The binder covers a stretch of target surface where an exposed strand, carrying isoleucines and a tyrosine, leads into a lysine-rich loop, with glutamates on neighbouring strands. The target is an Fe3+ hydroxamate ABC transporter substrate-binding protein from Eubacteriales, possibly just one domain of it, and the binder is an antibody Fv.

Target sequence: MKQIYICNGCGKKINGKEQDFLHVQKEWGYFSSKDMELHEFYLCEECYDKLLSVLEIPVKIEEVTEV

Starting design: VH: EVQLLESGGGVVQPGGSLRLSCAASGFIVIDDVMNWVRQAPGRGLEWVSAISGIRANTYYADSVKGRFTISRDNSKNTLYLQMNSLRAEDTAVYYCAKSFYPLGGLITDEDRDYWGQGTLVTVSS VL: DIVMTQSPLSLPVTPGEPASISCRSSQSDPGEPPSDLIDWYLQKPGQSPQLLIYLVDERLSGVPDRFSGSGSGTDFTLKISRVEAEDVGVYYCMQDKRGRLTFGQGTRLEIK

Predicted structure:
């Protein structure tokens, strides 16, 4: 079964076998103007980094060890 | 069993108005990006307008902005193009089309484009 | 605005021989990344357009494997490895950029 991901940020194809990416699913709730809406999008790593650059407080980054 | 059936074409004088309809079956128009694409006689394809998603975001080619309005009636699963202030250069076959690209960013084997057979609009003086 | 420029505009081909069609996007502004939303359509005589290739190089299900797409940045190519009589028609490249679609001028492929 063929599945192809496209980055919503830049319109480039994401090769899921060679590139990790961000998948967001957000169901908005009662206190939002978007109540009852499910929003979904994909970002490649480069577009994720661009998103991080506009955040006022940096994301928390922790090294994941040992599996 | 997807079908797109355009109607509402005809002959109209410059400055006149027409409303095109596109009845869809086999899928839900609110779930997709829907387009109008036109082709003047003997000429290439020209995108006209699009409407997408539950919020009905609309897009227009500069050549029609302010004169054409895309809309849909979700209860009838039908797409419309209201064309006002028509000009001779608007003469074309108008196609209704469902975009290949689904909303979001995931394409599967089930995704396809669909096109109607077109409806002719002639603007003649 | 984006302009898609196809070359050649007329392409007479002997059956069984290869064909190649080029498409160049006039994009971009500096700093705006290119996208992979580049499609190829065929319009056979008297028919509505039909999609052949999407995302530069992905063949739509049911399209024969003699059709292939390639390219990156602003330069894209559709190739037909061995032209058949059923391939006659006008080929269009198309770019989708932020919901606005731009078609090339079309390339008329004919059997000579």

Every structure and every verdict on binding here is computed, not measured. Numbering runs sequentially along each chain. Binder residues are marked VH or VL, and unmarked residues are the target's.

At the start, CDR-H3 pairs backbone to backbone with Ile4 and Ile6, CDR-L1 follows the loop from Gly11 to Lys13, and acidic residues in CDR-L2 meet Lys2 and Lys13. Each round modifies the baseline, the best design so far.

## Round 1

With VH Tyr101Leu + VH Leu106Val + VL Leu37Glu + VL Leu55Thr, the modelled complex seems far more loosely bound. In the baseline, VH Tyr101, VL Leu37 and VL Leu55 surround Ile6, while VH Leu106 rests against Gln3, Tyr5 and Tyr42. The variant has no reliable placement, but smaller or more polar side chains plausibly strip away this hydrophobic cover.

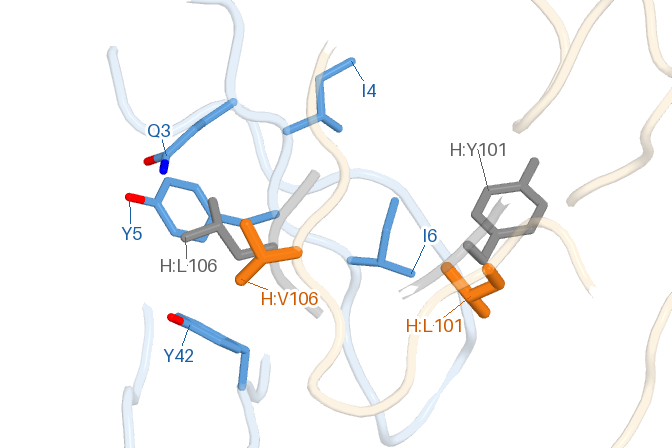
VH Leu106Val and VH Tyr101Leu beside Gln3 to Ile6 and Tyr42, with old side chains gray, new ones orange and target residues blue. Each close-up shows one of several predicted models, with close polar atoms joined by dashes; only those that persist from model to model count as bonds in the text.

## Round 2

The binder with VH Arg55Thr + VL Ser35Lys is predicted to bind less avidly than the baseline. The CDR-H2 salt bridge to Glu37 disappears, as do the contact of VL position 35 with Gly11 and the neighbouring backbone hydrogen bond from VL Asp36 to Gly11. Either replacement could be responsible.

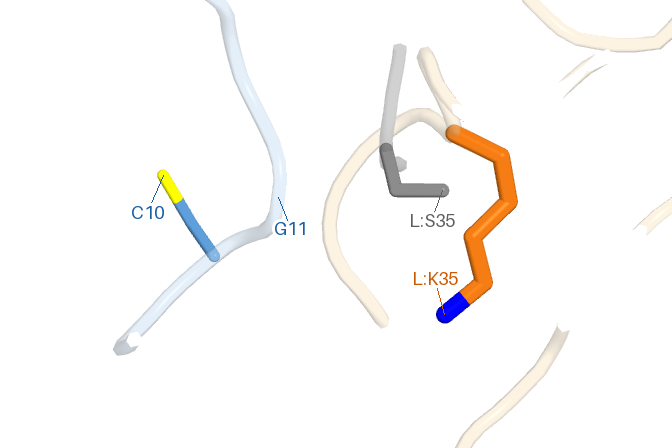
VL Ser35Lys near Cys10 and Gly11.

## Round 3

Under VL Ser35Gly + VL Leu55Asp, predicted binding is much worse. The serine lay against Gly11, and the leucine against Ile6 and Lys13. The new arrangement is too uncertain to read, though a carboxylate is probably a poor neighbour for Ile6.

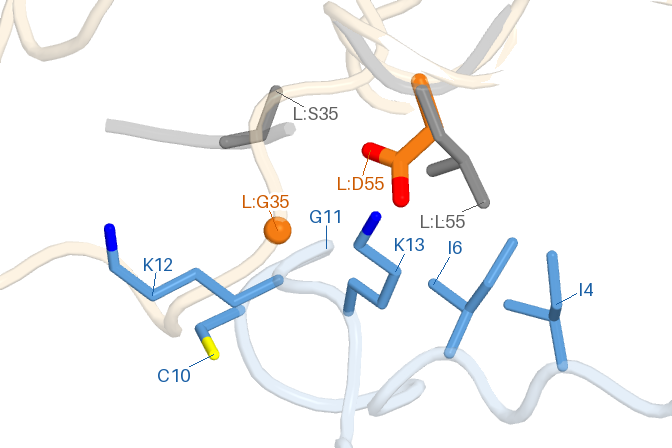
VL Leu55Asp and VL Ser35Gly laid onto the earlier pose, with Ile4, Ile6 and Cys10 to Lys13.

## Round 4

With VL Pro34Val, the modelled complex seems more tightly bound. The CDR-L1 proline only grazed Cys10 and Lys12, whereas the valine makes a backbone hydrogen bond to Lys12. Replacing proline frees both a backbone NH and the loop's geometry, which may explain the gain even though VL Leu37 eases off Ile6. This becomes the baseline.

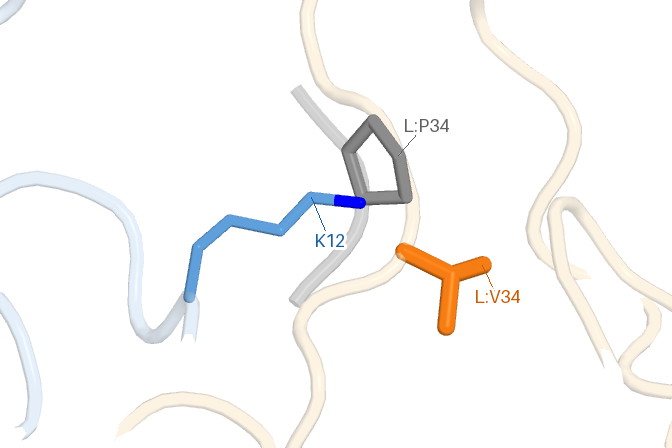
VL Pro34Val next to Lys12.

## Round 5

The binder with VL Leu37Ile is expected to bind less avidly than the baseline. Leucine brushes both Ile6 and Gly11, while isoleucine brushes only Gly11. Branching closer to the backbone may put Ile6 out of reach.

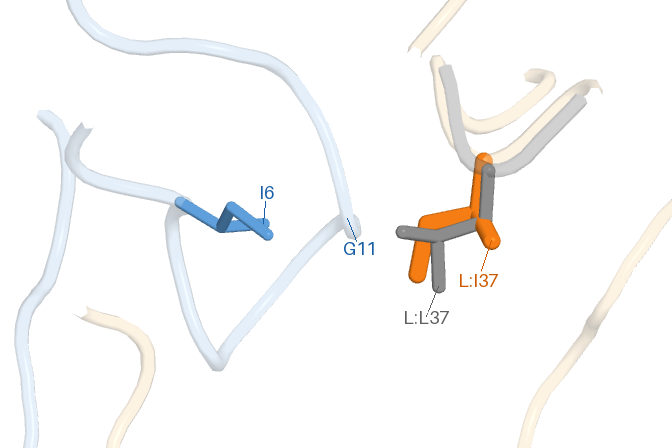
VL Leu37Ile with Ile6 and Gly11.

## Round 6

Under VH Val33Thr + VH Gly104Asn, predicted binding is worse. VH position 33 stays off the target. In CDR-H3, the glycine skimmed Asn8 and Glu40 to Tyr42, and the asparagine now sits against Glu40 and hydrogen-bonds to it. That looks helpful, so the contacts leave the decline unexplained.

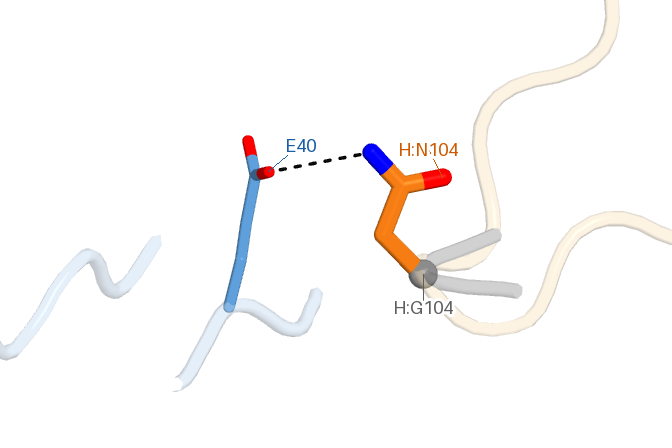
VH Gly104Asn beside Glu40.

## Round 7

With VH Ser52Ile + VH Arg55Gly + VH Ile107Leu + VL Pro33Leu, the modelled complex seems far more loosely bound. VH Leu107 preserves the contacts with Ile4 and Ile6, VL Leu55 picks up Ile4, and VH 52 and VL 33 remain clear of the target. However, the Glu37 salt bridge and the bond from VL Val34 to Lys12 both vanish, making them the likeliest costs.

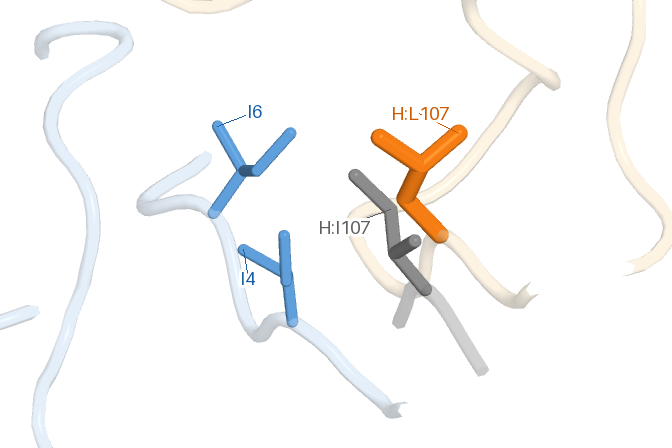
VH Ile107Leu alongside Ile4 and Ile6.

## Round 8

The binder with VH Gly104Asn + VH Asp111Ser is predicted to bind less avidly than the baseline. The asparagine again bonds to Glu40, VL Leu37 returns to Ile6, and VH position 111 has no lasting contact either way. One possibility is that losing glycine's flexibility costs this loop more than the bond repays.

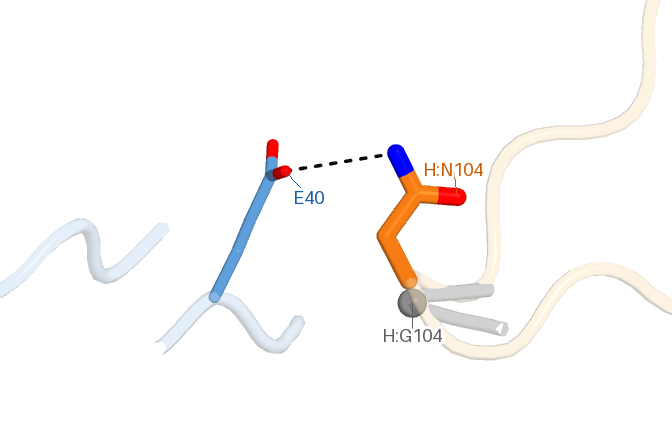
VH Gly104Asn and the target's Glu40.

## Round 9

Under VH Leu106Glu + VL Glu32Asp + VL Glu58Asp + VL Asp96Leu, predicted binding is much worse. VH Glu106 still meets Tyr5 and Tyr42 but brings negative charge close to Glu40. The shorter VL Asp58 keeps its salt bridge with Lys13 while losing Lys2 and Ile4, and VH Asp109 drops its hydrogen bond to Lys2. The other replacements lie off the interface. Repulsion and lost reach probably outweigh some added packing nearby.

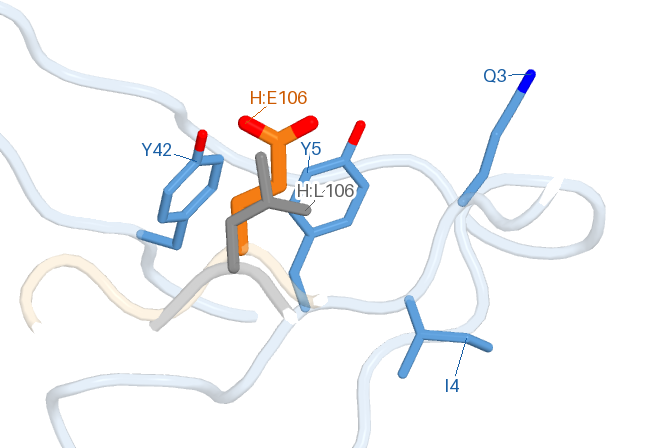
VH Leu106Glu with Gln3, Ile4, Tyr5 and Tyr42.

## Round 10

With VH Asn57Leu + VH Gly104Asn + VH Ile107Leu + VH Asp113Glu, the modelled complex seems more tightly bound. VH Asn104 bonds to Glu40, and VH Leu107 shifts its side chain from Ile6 to Ile4 while keeping the backbone pairing. VH Leu103 gains a backbone hydrogen bond to Asn8, VL Asp36 settles against Lys13, and VL Leu55 takes over from VL Tyr54 at Ile4. VH positions 57 and 113 make no direct contact.

Both interface replacements appeared earlier in losing variants, so the benefit may depend on the combination. The whole set passes into the baseline.

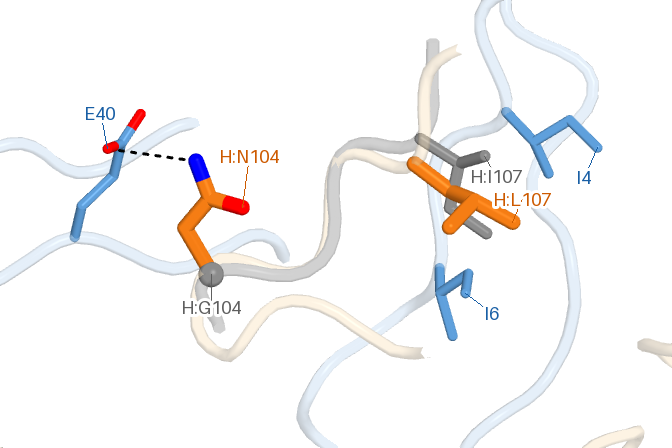
VH Ile107Leu and VH Gly104Asn with Ile4, Ile6 and Glu40.

## Round 11

The binder with VH Val33Thr is expected to bind about as avidly as the baseline, which is retained. Neither of these similarly shaped side chains engages the target from CDR-H1. This hints that the asparagine drove the decline in round 6, although the baseline has since changed.

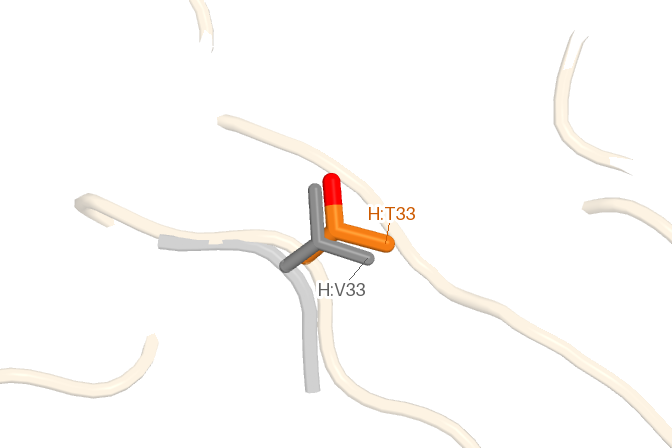
VH Val33Thr, with no target residue close enough to draw.

## Round 12

Under VL Leu37Phe + VL Asp57Pro, predicted binding is much worse. Phenylalanine keeps the contact with Gly11, but proline cannot reproduce the salt bridge to Lys13. VL Ser35 and VL Asp36 also release Gly11, and VL Leu55 leaves Ile4, suggesting that both light-chain loops are disturbed.

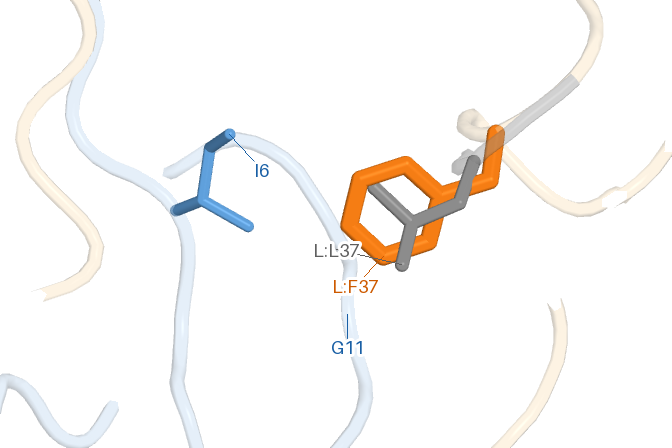
VL Leu37Phe near Ile6 and Gly11.

## Round 13

With VH Gly105Tyr + VH Glu110Thr, the modelled complex seems more loosely bound. The tyrosine keeps the backbone bond to Ile6 and adds packing there, while the threonine gives up a faint touch on Met1. Next door, the bonds from VH Leu103 to Asn8 and VH Asn104 to Glu40 break, perhaps because the loop must shift to accommodate the ring.

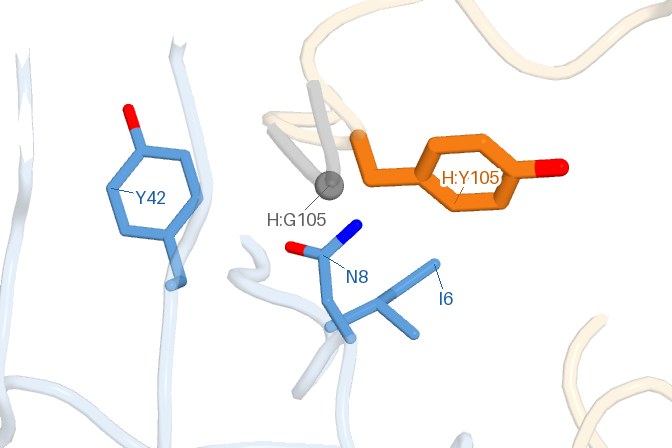
VH Gly105Tyr among Ile6, Asn8 and Tyr42.

## Round 14

The binder with VH Asn104Tyr + VH Gly105Pro + VL Ser35Gln + VL Asp57Glu is predicted to bind far less avidly than the baseline. The original residues engaged Glu40, Ile6, Gly11 and Lys13 respectively, and the variant finds no dependable pose. Proline is a natural suspect, since its rigid ring and missing NH could upset the backbone pairing with Ile6.

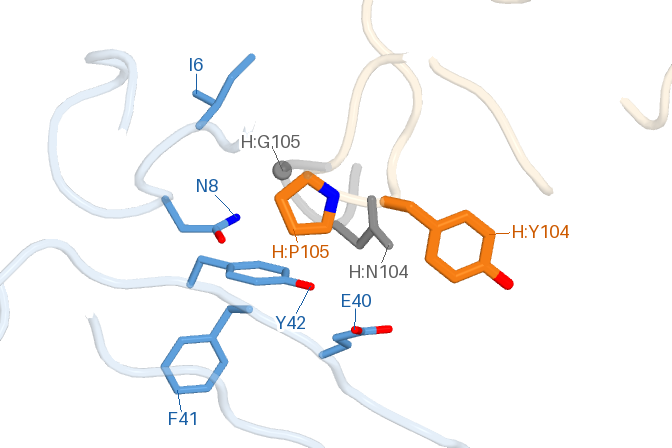
VH Gly105Pro and VH Asn104Tyr with Ile6, Asn8 and Glu40 to Tyr42.

## Round 15

Under VH Asn104Val + VH Glu110Tyr + VL Asp36Glu + VL Tyr54Pro, predicted binding is much worse. VL Asp36 had bonded to the backbones of Gly11 and Lys13 and formed a salt bridge with Lys12. The longer glutamate loses these bonds, pairing with Cys10 instead while still touching Lys12.

The valine lies against Glu40 and Tyr42 without a hydrogen bond, and the framework proline abandons light contacts with Lys2 and Ile4. VH Tyr110 bonds to Lys2, but VH Asp109 stops doing so. New contacts at Asn8, Ser33 and Lys34 apparently cannot compensate.

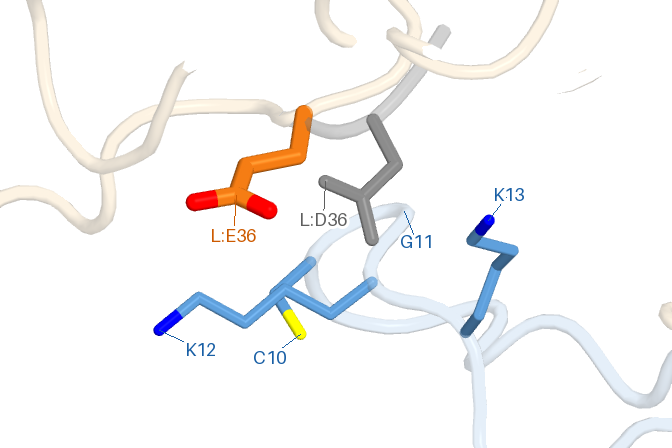
VL Asp36Glu along Cys10 to Lys13.

## Round 16

With VH Asp109Asn + VL Asp36Thr, the modelled complex seems far more loosely bound. The asparagine still touches Lys2 but loses Met1 and the hydrogen bonds to Lys2. The threonine reaches Gly11 and Lys12, yet lacks the salt bridge and the hold on Lys13, and VL Val34 and VL Ser35 lose their contacts too. Removing negative charge probably suits neither lysine-bearing site.

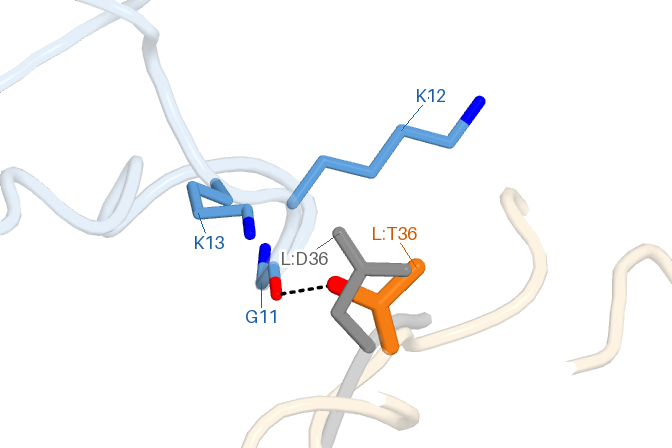
VL Asp36Thr beside Gly11, Lys12 and Lys13.

## Round 17

The binder with VH Arg55Tyr + VH Leu103Phe + VH Leu106Tyr + VH Asp109Asn is expected to bind less avidly than the baseline. VH Tyr106 adds a hydrogen bond to Gln3, and VH Phe103 keeps the backbone bond to Asn8. VH Tyr55 avoids the arginine's like-charge encounter with Lys34 but trades the Glu37 salt bridge for a hydrogen bond. VH Asn109 retains only backbone pairing with Lys2, and VH Leu107 moves from Ile4 to Ile6. The lost charges may matter more than the extra packing.

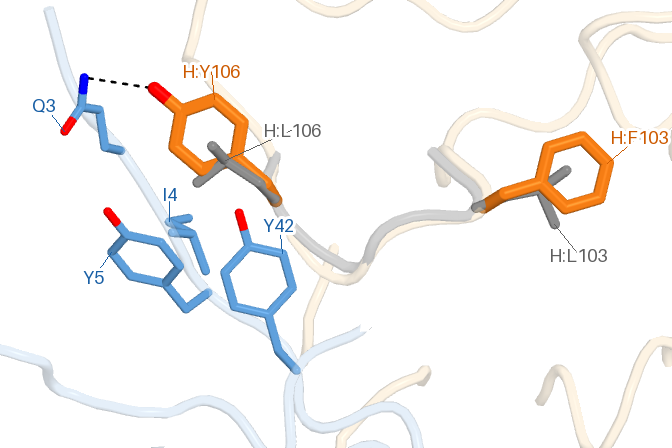
VH Leu106Tyr and VH Leu103Phe with Gln3, Ile4, Tyr5 and Tyr42.

## Round 18

Under VH Val29Leu + VH Phe100Leu, predicted binding is better. Neither position, in CDR-H1 and CDR-H3 respectively, holds a contact with the target before or after. Any benefit is presumably indirect, perhaps through how the loops are supported. Both replacements are kept.

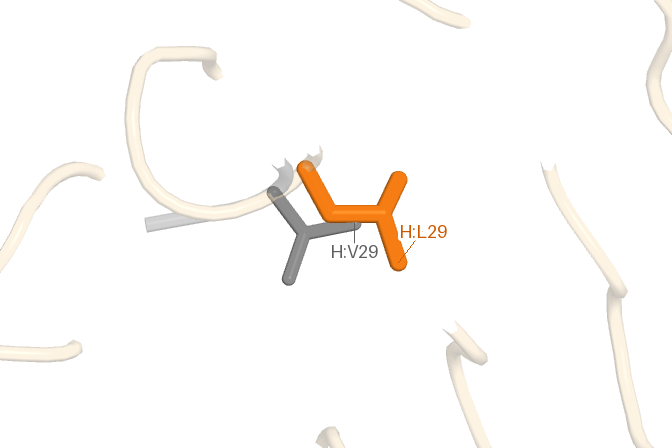
VH Val29Leu, with no target residue near enough to show.

## What this target wants

The best design overall combines VL Pro34Val with VH Val29Leu + Asn57Leu + Phe100Leu + Gly104Asn + Ile107Leu + Asp113Glu. It is predicted to bind far better than the starting design, with a confidently modelled interface.

Final design: VH: EVQLLESGGGVVQPGGSLRLSCAASGFILIDDVMNWVRQAPGRGLEWVSAISGIRALTYYADSVKGRFTISRDNSKNTLYLQMNSLRAEDTAVYYCAKSLYPLNGLLTDEDREYWGQGTLVTVSS VL: DIVMTQSPLSLPVTPGEPASISCRSSQSDPGEPVSDLIDWYLQKPGQSPQLLIYLVDERLSGVPDRFSGSGSGTDFTLKISRVEAEDVGVYYCMQDKRGRLTFGQGTRLEIK

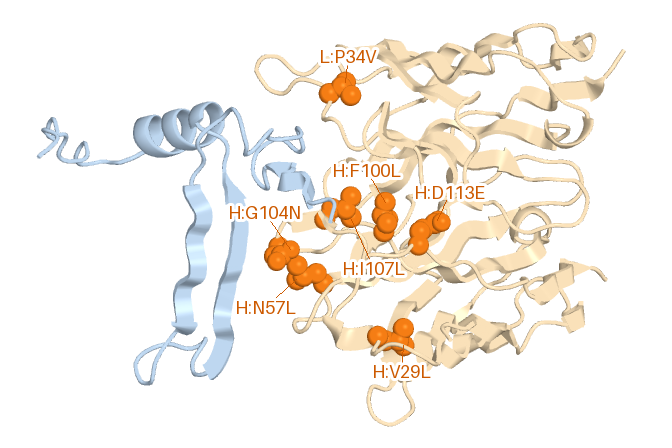
The whole final complex, with the target pale blue, the binder pale orange and side chains that differ from the start as orange spheres.

The predictions favor backbone pairing along the target's first strand, with VH Gly105 opposite Ile6 and VH Leu107 opposite Ile4. Around it they favor hydrophobic cover: VH Tyr101 and VL Leu55 on Ile6, leucine rather than isoleucine at VL 37, and VH Leu106 against Tyr5 and Tyr42. VH Asn104 supplies a bond to Glu40, but features in a gain only alongside its round 10 companions.

At the edges, they favor complementary charges with the right reach: VH Arg55 for Glu37, VH Asp109 and VL Glu58 for Lys2, and VL Asp57 and VL Glu58 for Lys13. The Gly11 to Lys13 loop suits a small VL Ser35, aspartate at VL 36 and valine at VL 34, the only gain traced to a single replacement.

Most other preferences are inferred from combined replacements. On that evidence, the predictions argue against polar substitutes around Ile6, an acid near Glu40, bulk or proline at VH 105, and neutralizing or resizing the acidic side chains that hold the target's lysines.